The target was adenylate kinase from Nitrososphaeria.

Target sequence: MTKRVIIVGIPGVGKSTVIADVHDQLSERGIDTKMAEFGKIMFDQAKLMSINNRDQLRKLSIEQQKTLQEMTANMINSFGNDVVLIDTHLLISTDNGFYPGMPIKLLNIINPTHLILITATAQEIQSRRENDNSRQRDLFSIDRIERDLRLSESMISTSSIITGCPFYIIQNSTNQIQGATNAICKIILGK

Starting minibinder sequence: MTNKEKIEEIERLASELMKKSKPGDEDFSLAYFFFNSAESFKDDPSIDIEEVIELLKEKLAEK

Here is the predicted structure of the unmutated complex.
């Protein structure tokens, strides 16, 4: 029985590192674990349809994009590994608004077994964004980060209601990267 | 601009285009596609990242 684990977090929580560490720990235990990056799989499908140049990308219809998203969700649901770690967005934050990264139809097609939100304090996120990115256009507002954190919690709990699967909120502390990894592995293994 | 910076620019422009569009609009769907796919562009020589940036800028200018 495949465990399909959606892992999300706003930029600066260390999601990519935690997912890689979870993958490595589960693999070291002999658990057949696959990383599934939604955006990468979707783009790979677009390339198979020859939608990879300016002319075709400019003409990409609403129906084609819906088809690509559904094909991607179906592919993710079809993986027969012991664990599938799904890297995606539940929340896309803009300057004045938000967009759900994973509409209800796609969530239902994926049929996740676990929903995991990785968080950190707003101060940790701000510090990590500052260290990883020296771009002057980045927003370092603690208030903005706290708002995004609250909305990400709302989005994951709504996704839990829609899918009927449990959700978990895991804080990734600056000096405890292994702590978040270990907690997530315990969740996946049922411990 | 580095490829990392160009990818981040695509994500920024796509987010702005989604903001200036409505769900169900063609531009919203296109921006959604680029936002989710941008990270994959850095490792794919079949994609001209500069052309994606130009396309998003053209769409934003129409708003």
């Amino acid at each position: 029985m495949t465990k399909r684990v959606i892992i999300v977090g706003i930029p600066g929580v260390g999601k990519s590192t935690v997912i890689a560490d979870v993958h490595d720990q589960l693999s070291e235990r002999g658990i057949d674990t696959k990383m599934a990056e939604f955006g990468k799989i979707m783009f790979d499908q677009a390339k198979l349809m020859s939608i990879n140049n300016r002319d075709q990308l400019r003409k990409l219809s609403i129906e084609q994009q819906k088809t690509l998203q559904e094909m991607t969700a179906n592919m993710i649901n079809s993986f027969g590994n012991d664990v599938v770690l799904i890297d995606t967005h539940l929340l896309i934050s803009t300057d004045n608004g938000f967009y759900p990264g994973m509409p209800i139809k796609l969530l239902n097609i994926i049929n996740p077994t676990h929903l995991i939100l990785i968080t950190a304090t707003a101060q940790e996120i701000q510090s990590r964004r500052e260290n990883d990115n020296s771009r002057q256009r980045d927003l370092f507002s603690i208030d903005r980060i706290e708002r995004d954190l609250r909305l990400s919690e709302s989005m994951i709990s709504t996704s839990s209601i829609i899918t009927g699967c449990p959700f978990y909120i895991i804080q990734n502390s600056t000096n405890q990267i292994q702590g978040a990894t270990n907690a997530i592995c315990k969740i996946i293994l049922g411990k | 601009m580095t490829n990392k910076e160009k990818i981040e620019e695509i994500e920024r422009l796509a987010s702005e285009l989604m903001k200036k569009s409505k769900p169900g609009d063609e531009d919203f769907s296109l921006a959604y596609f680029f936002f989710n796919s941008a990270e994959s562009f850095k490792d794919d020589p079949s994609i001209d990242i500069e052309e994606v940036i130009e396309l998003l800028k053209e769409k934003l200018a129409e708003k």

All structures and changes in binding described here were predicted by a computational model, and none was measured.

## Variant 1: E62K

The edit E62K left predicted binding essentially unchanged. Binder E62, near the end of helix 3, only grazed target R58, and the lysine found no lasting partner. A few contacts shifted elsewhere, but reversing the charge at this peripheral position seemed to matter little. The starting design remained the template, the best design so far and the basis for the next edit.

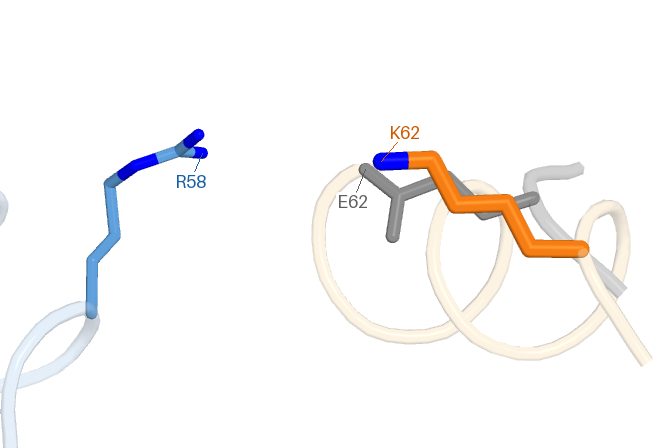
E62K near target R58, with the old side chain in gray, the new one in orange and target residues in blue. Each close-up shows one of several predicted models, with close polar atoms joined by dashes; the text counts only contacts that most of the models share.

## Variant 2: E62D

With E62D, the modelled interface neither improved nor deteriorated appreciably. Aspartate kept the negative charge on a shorter side chain and lost the faint contact with target R58. Together with the lysine result, this suggested that binder position 62 contributed little. The template stayed as it was.

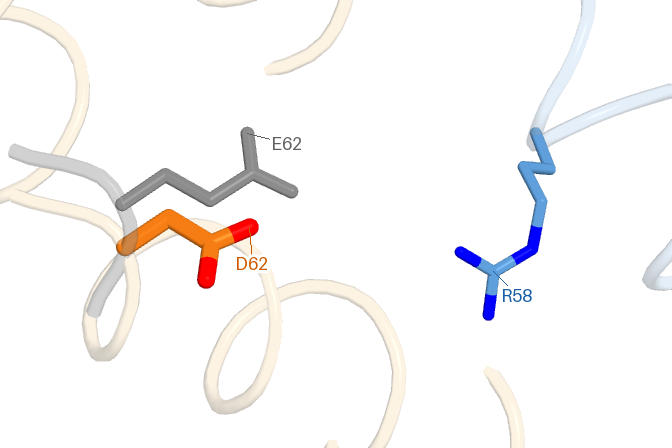
E62D near target R58.

## Variant 3: L30I and F41Y

The predicted effect of L30I and F41Y, both in helix 2, was neutral. Isoleucine gave up the leucine's packing against target L60 but kept the backbone hydrogen bond to target Q65. Tyrosine rested against target F43 as the phenylalanine had. Both edits preserved the general character of the side chain, which may explain why the pair was tolerated. Neither was kept.

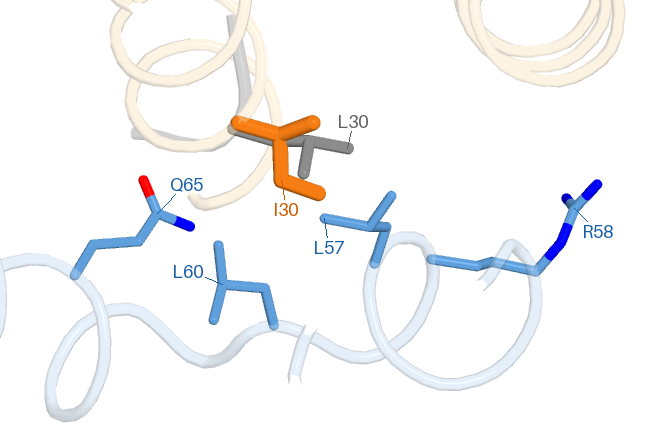
L30I with target L57, R58, L60 and Q65.

## Variant 4: Y32Q and F34Y

Combining Y32Q and F34Y in helix 2 was expected to hurt. In the template, binder Y32 packed against target Q69, I92 and G101 and hydrogen-bonded to the G101 backbone, while binder F34 lay against target L57. The variant could not be placed reliably on the target, so its contacts were unknown. Losing the well-connected ring at position 32 was a plausible cause, but the hydroxyl added at 34 could not be ruled out. Both edits were dropped.

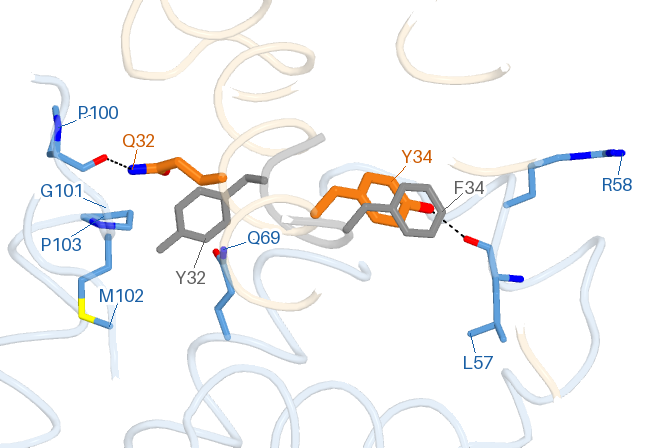
Y32Q and F34Y with target L57, R58, Q69 and P100 through P103.

## Variant 5: S37T

The S37T variant was predicted to bind more tightly. Binder S37, in helix 2, had only brushed target G39, M42 and F43, whereas threonine packed against the F43 ring. Its extra methyl group probably filled a little space beside this nonpolar surface, outweighing the loss of packing between binder S29 and target Q65. This variant became the template.

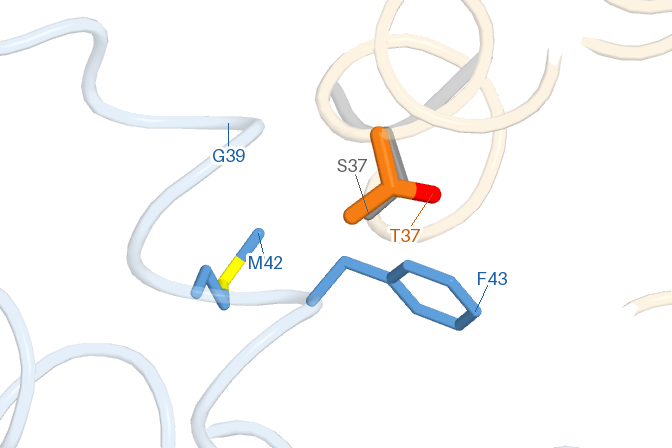
S37T with target G39, M42 and F43.

## Variant 6: I47A and E58L

With I47A and E58L together, the modelled interface deteriorated sharply. Binder I47, in the loop after helix 2, had packed on target F43, and binder E58, in helix 3, had formed salt bridges with target R54 and R58. Alanine has far less nonpolar surface than isoleucine, and leucine cannot pair with a charge. No dependable bound arrangement emerged, and the damage could not be assigned to either edit alone. The template was retained.

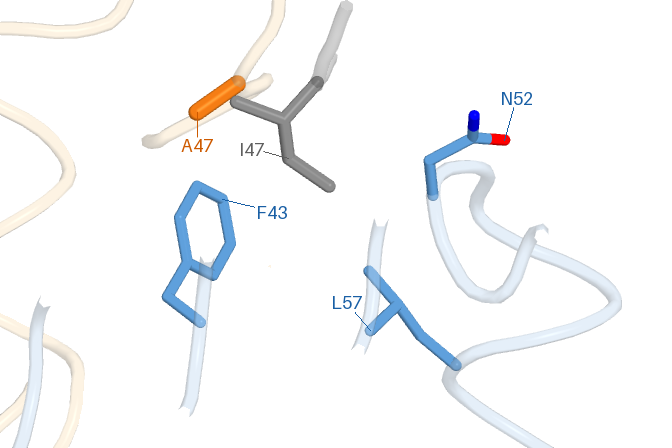
I47A with target F43, N52 and L57.

## Variant 7: S40A

S40A made the modelled interaction stronger. Like the serine, the alanine in helix 2 packed against target K40 and F43. Removing the hydroxyl may have suited the aromatic ring and the lysine's hydrocarbon stem, and alanine also favors a helix more than serine does. Elsewhere, binder T37 gained packing on target M42, and binder K4 formed a salt bridge with target D132. The edit joined S37T in the template.

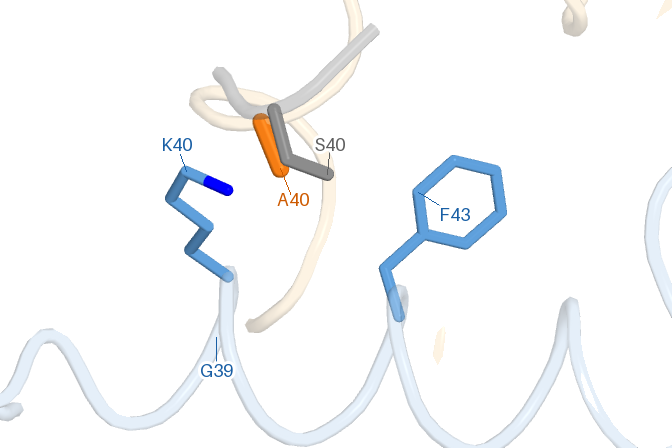
S40A with target G39, K40 and F43.

## Variant 8: F28D

The predicted effect of F28D was negative. Binder F28, early in helix 2, had lain against target Y99, which the short, charged aspartate scarcely reached. A new salt bridge between binder E62 and target R58 apparently did not make up for the lost packing between the rings. Phenylalanine stayed in the template.

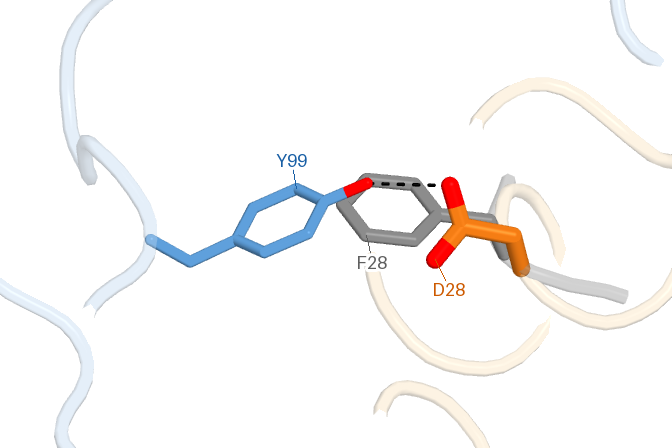
F28D beside target Y99.

## Variant 9: F33I

The F33I variant was predicted to bind much more weakly. Binder F33 projected from helix 2 into a largely nonpolar pocket lined by target M42, A46, L57, L60, Q65 and L68. With isoleucine, the model gave no trustworthy placement of the binder. Hydrophobicity alone was apparently insufficient: a shorter side chain, branched close to the backbone, probably could not fill the space occupied by a flat ring. The edit was discarded.

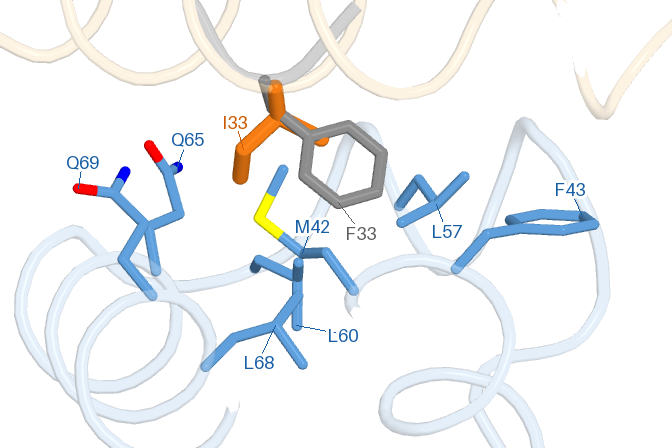
F33I with target M42, F43, L57, L60, Q65, L68 and Q69.

## Variant 10: N36M

N36M was expected to help. The asparagine in helix 2 had made only glancing contact with target G39, M42, H89 and G101. Methionine packed against target F38, H89 and G101, suggesting that a longer, flexible, nonpolar side chain could occupy space the amide had left open. Binder T37 also gained packing on target G39, and binder E51 a backbone hydrogen bond to target R54, while binder S29 lost contact with target I62. N36M was carried forward with S37T and S40A.

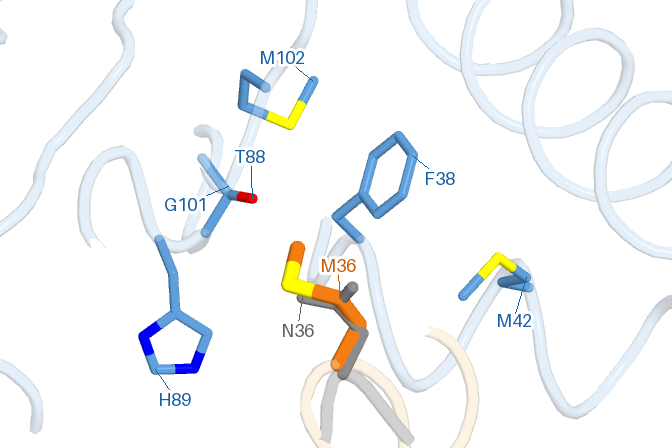
N36M with target F38, M42, T88, H89, G101 and M102.

## Variant 11: E8A

E8A made no clear difference to predicted binding. Binder E8, in helix 1, had formed a salt bridge with target R135 in the starting model, but it had no consistent contact in the current template, and neither did alanine. That early pairing was therefore probably dispensable. Backbone hydrogen bonds from binder S46 to target N52 and from binder E51 to target R54 also disappeared, at no evident cost. The template was unchanged.

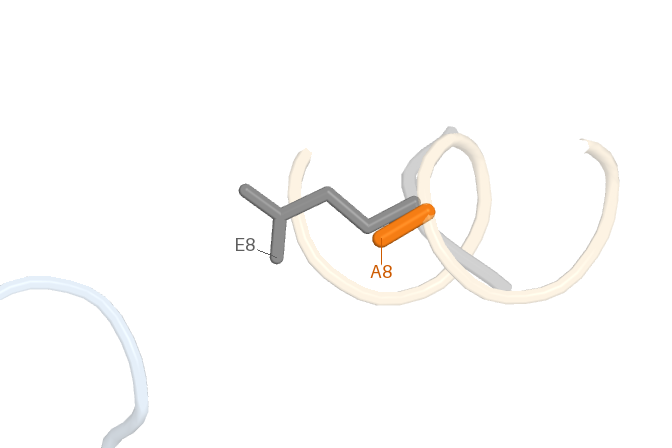
E8A, with no target residue close enough to be drawn.

## Variant 12: K19E and E26Q

The modelled interface improved with K19E and E26Q. In helix 1, binder K19 had simply packed against target T94. Glutamate packed against and hydrogen-bonded to target T94 and N96, including the N96 backbone. In helix 2, binder E26 had rested on target I62, whereas glutamine hydrogen-bonded to the backbone of target R58 and L60.

A glutamine amide can donate hydrogen bonds to backbone carbonyls, which a charged glutamate cannot, while the new glutamate at 19 offered acceptors for nearby polar groups. Either edit or both could have produced the gain, and both entered the template.

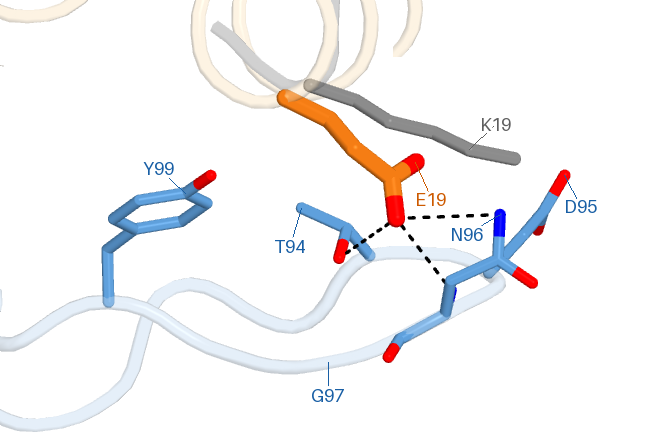
K19E with target T94, D95, N96, G97 and Y99.

## Variant 13: I47E

I47E weakened the modelled interaction. The binder's isoleucine had packed against target F43 and N52, but glutamate held no stable contact. Binder D44 also lost its packing on F43, and binder S29 and F33 lost contacts with target Q65. New polar contacts in helix 1, including a salt bridge from binder E9 to target R137, did not compensate. As the earlier pair containing I47A had hinted, this loop position seemed to need nonpolar bulk. The template kept I47.

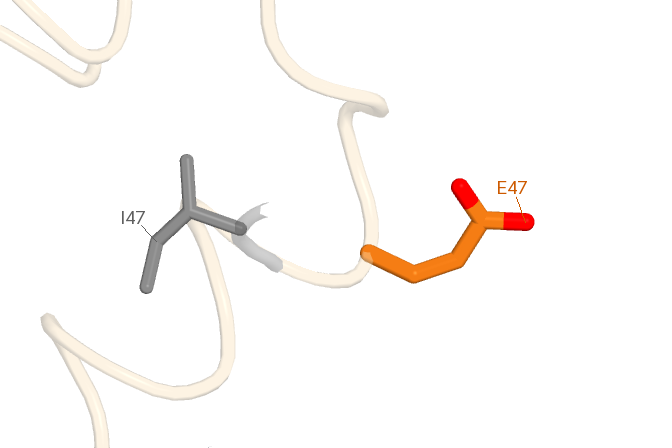
I47E, with the old binder laid onto the new pose and no target residue close enough to be drawn.

## Variant 14: S46T

S46T was expected neither to help nor to hurt. The serine in the binder's loop skimmed target F43, K47 and N52, and threonine remained only loosely in touch with K47 and N52. Unlike at position 37, the added methyl group found no firm packing. The edit was not adopted.

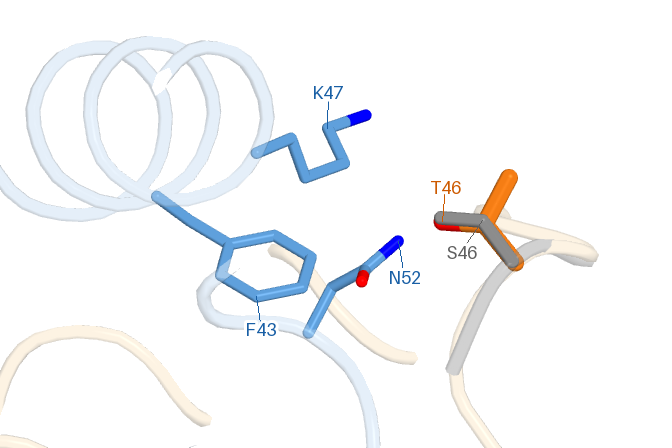
S46T with target F43, K47 and N52.

## Variant 15: F35Y

The F35Y variant was predicted to bind about as tightly as the template. Both rings packed from helix 2 against target H89 and I92. The hydroxyl seemed to be accommodated but gained no hydrogen bond to the target, so F35 was retained.

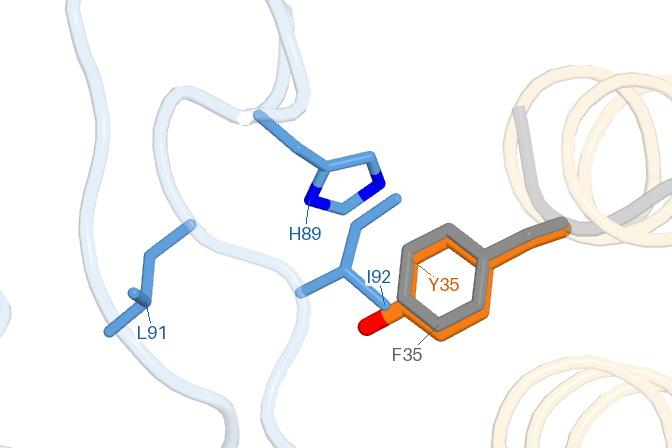
F35Y with target H89, L91 and I92.

## Variant 16: F33Y

F33Y left the modelled interaction at about the same strength. Tyrosine preserved the phenylalanine's packing against target M42, A46, L60, Q65 and L68. Nearby, binder S29 traded its backbone hydrogen bond to target Q65 for packing on target I62. The contrast with F33I suggested that the pocket favored an aromatic ring and could tolerate a hydroxyl. The template kept F33.

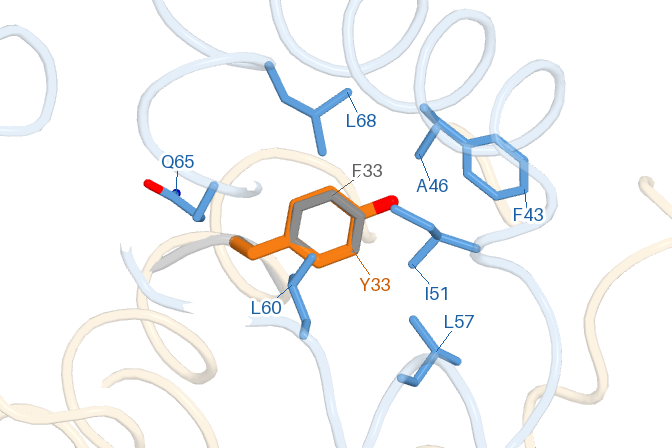
F33Y with target F43, A46, I51, L57, L60, Q65 and L68.

## What the predictions favored

The best design was variant 12, which carried K19E, E26Q, N36M, S37T and S40A. It had a confidently modelled interface and was predicted to bind much more tightly than the starting design.

Final sequence: MTNKEKIEEIERLASELMEKSKPGDQDFSLAYFFFMTAEAFKDDPSIDIEEVIELLKEKLAEK

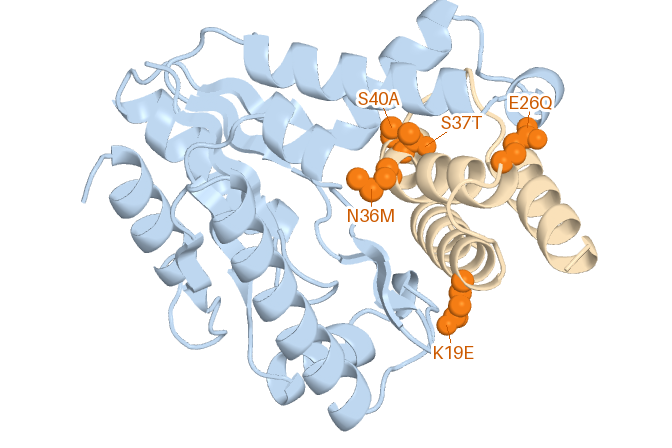
The final complex, with the target in pale blue, the binder in pale orange and side chains that differ from the start as orange spheres.

Binder helix 2 carried most of the interface. The predictions favored an aromatic ring at binder position 33, in the pocket around target M42, L60 and L68, and another at 28, against target Y99. Phenylalanine and tyrosine served about equally at 33 and 35. Along the target surface from F38 to F43, the preferred binder residues were a long, nonpolar methionine at 36, a compact threonine at 37 and a small alanine at 40, with isoleucine at 47 also covering target F43.

Around this core, the predictions favored binder E19 and Q26 as a pair, hydrogen-bonding to target T94 and N96 and to the backbone of target R58 and L60. Binder Y32, beside target G101, and binder E58, facing target R54 and R58, looked worth preserving, although each was changed only alongside another edit. The substitutions tried at binder positions 8, 46 and 62 offered nothing. The clearest things to avoid, according to the predictions, were an acidic side chain in place of the nonpolar packing at binder position 28 or 47, and a shorter, branched side chain in place of the ring at 33.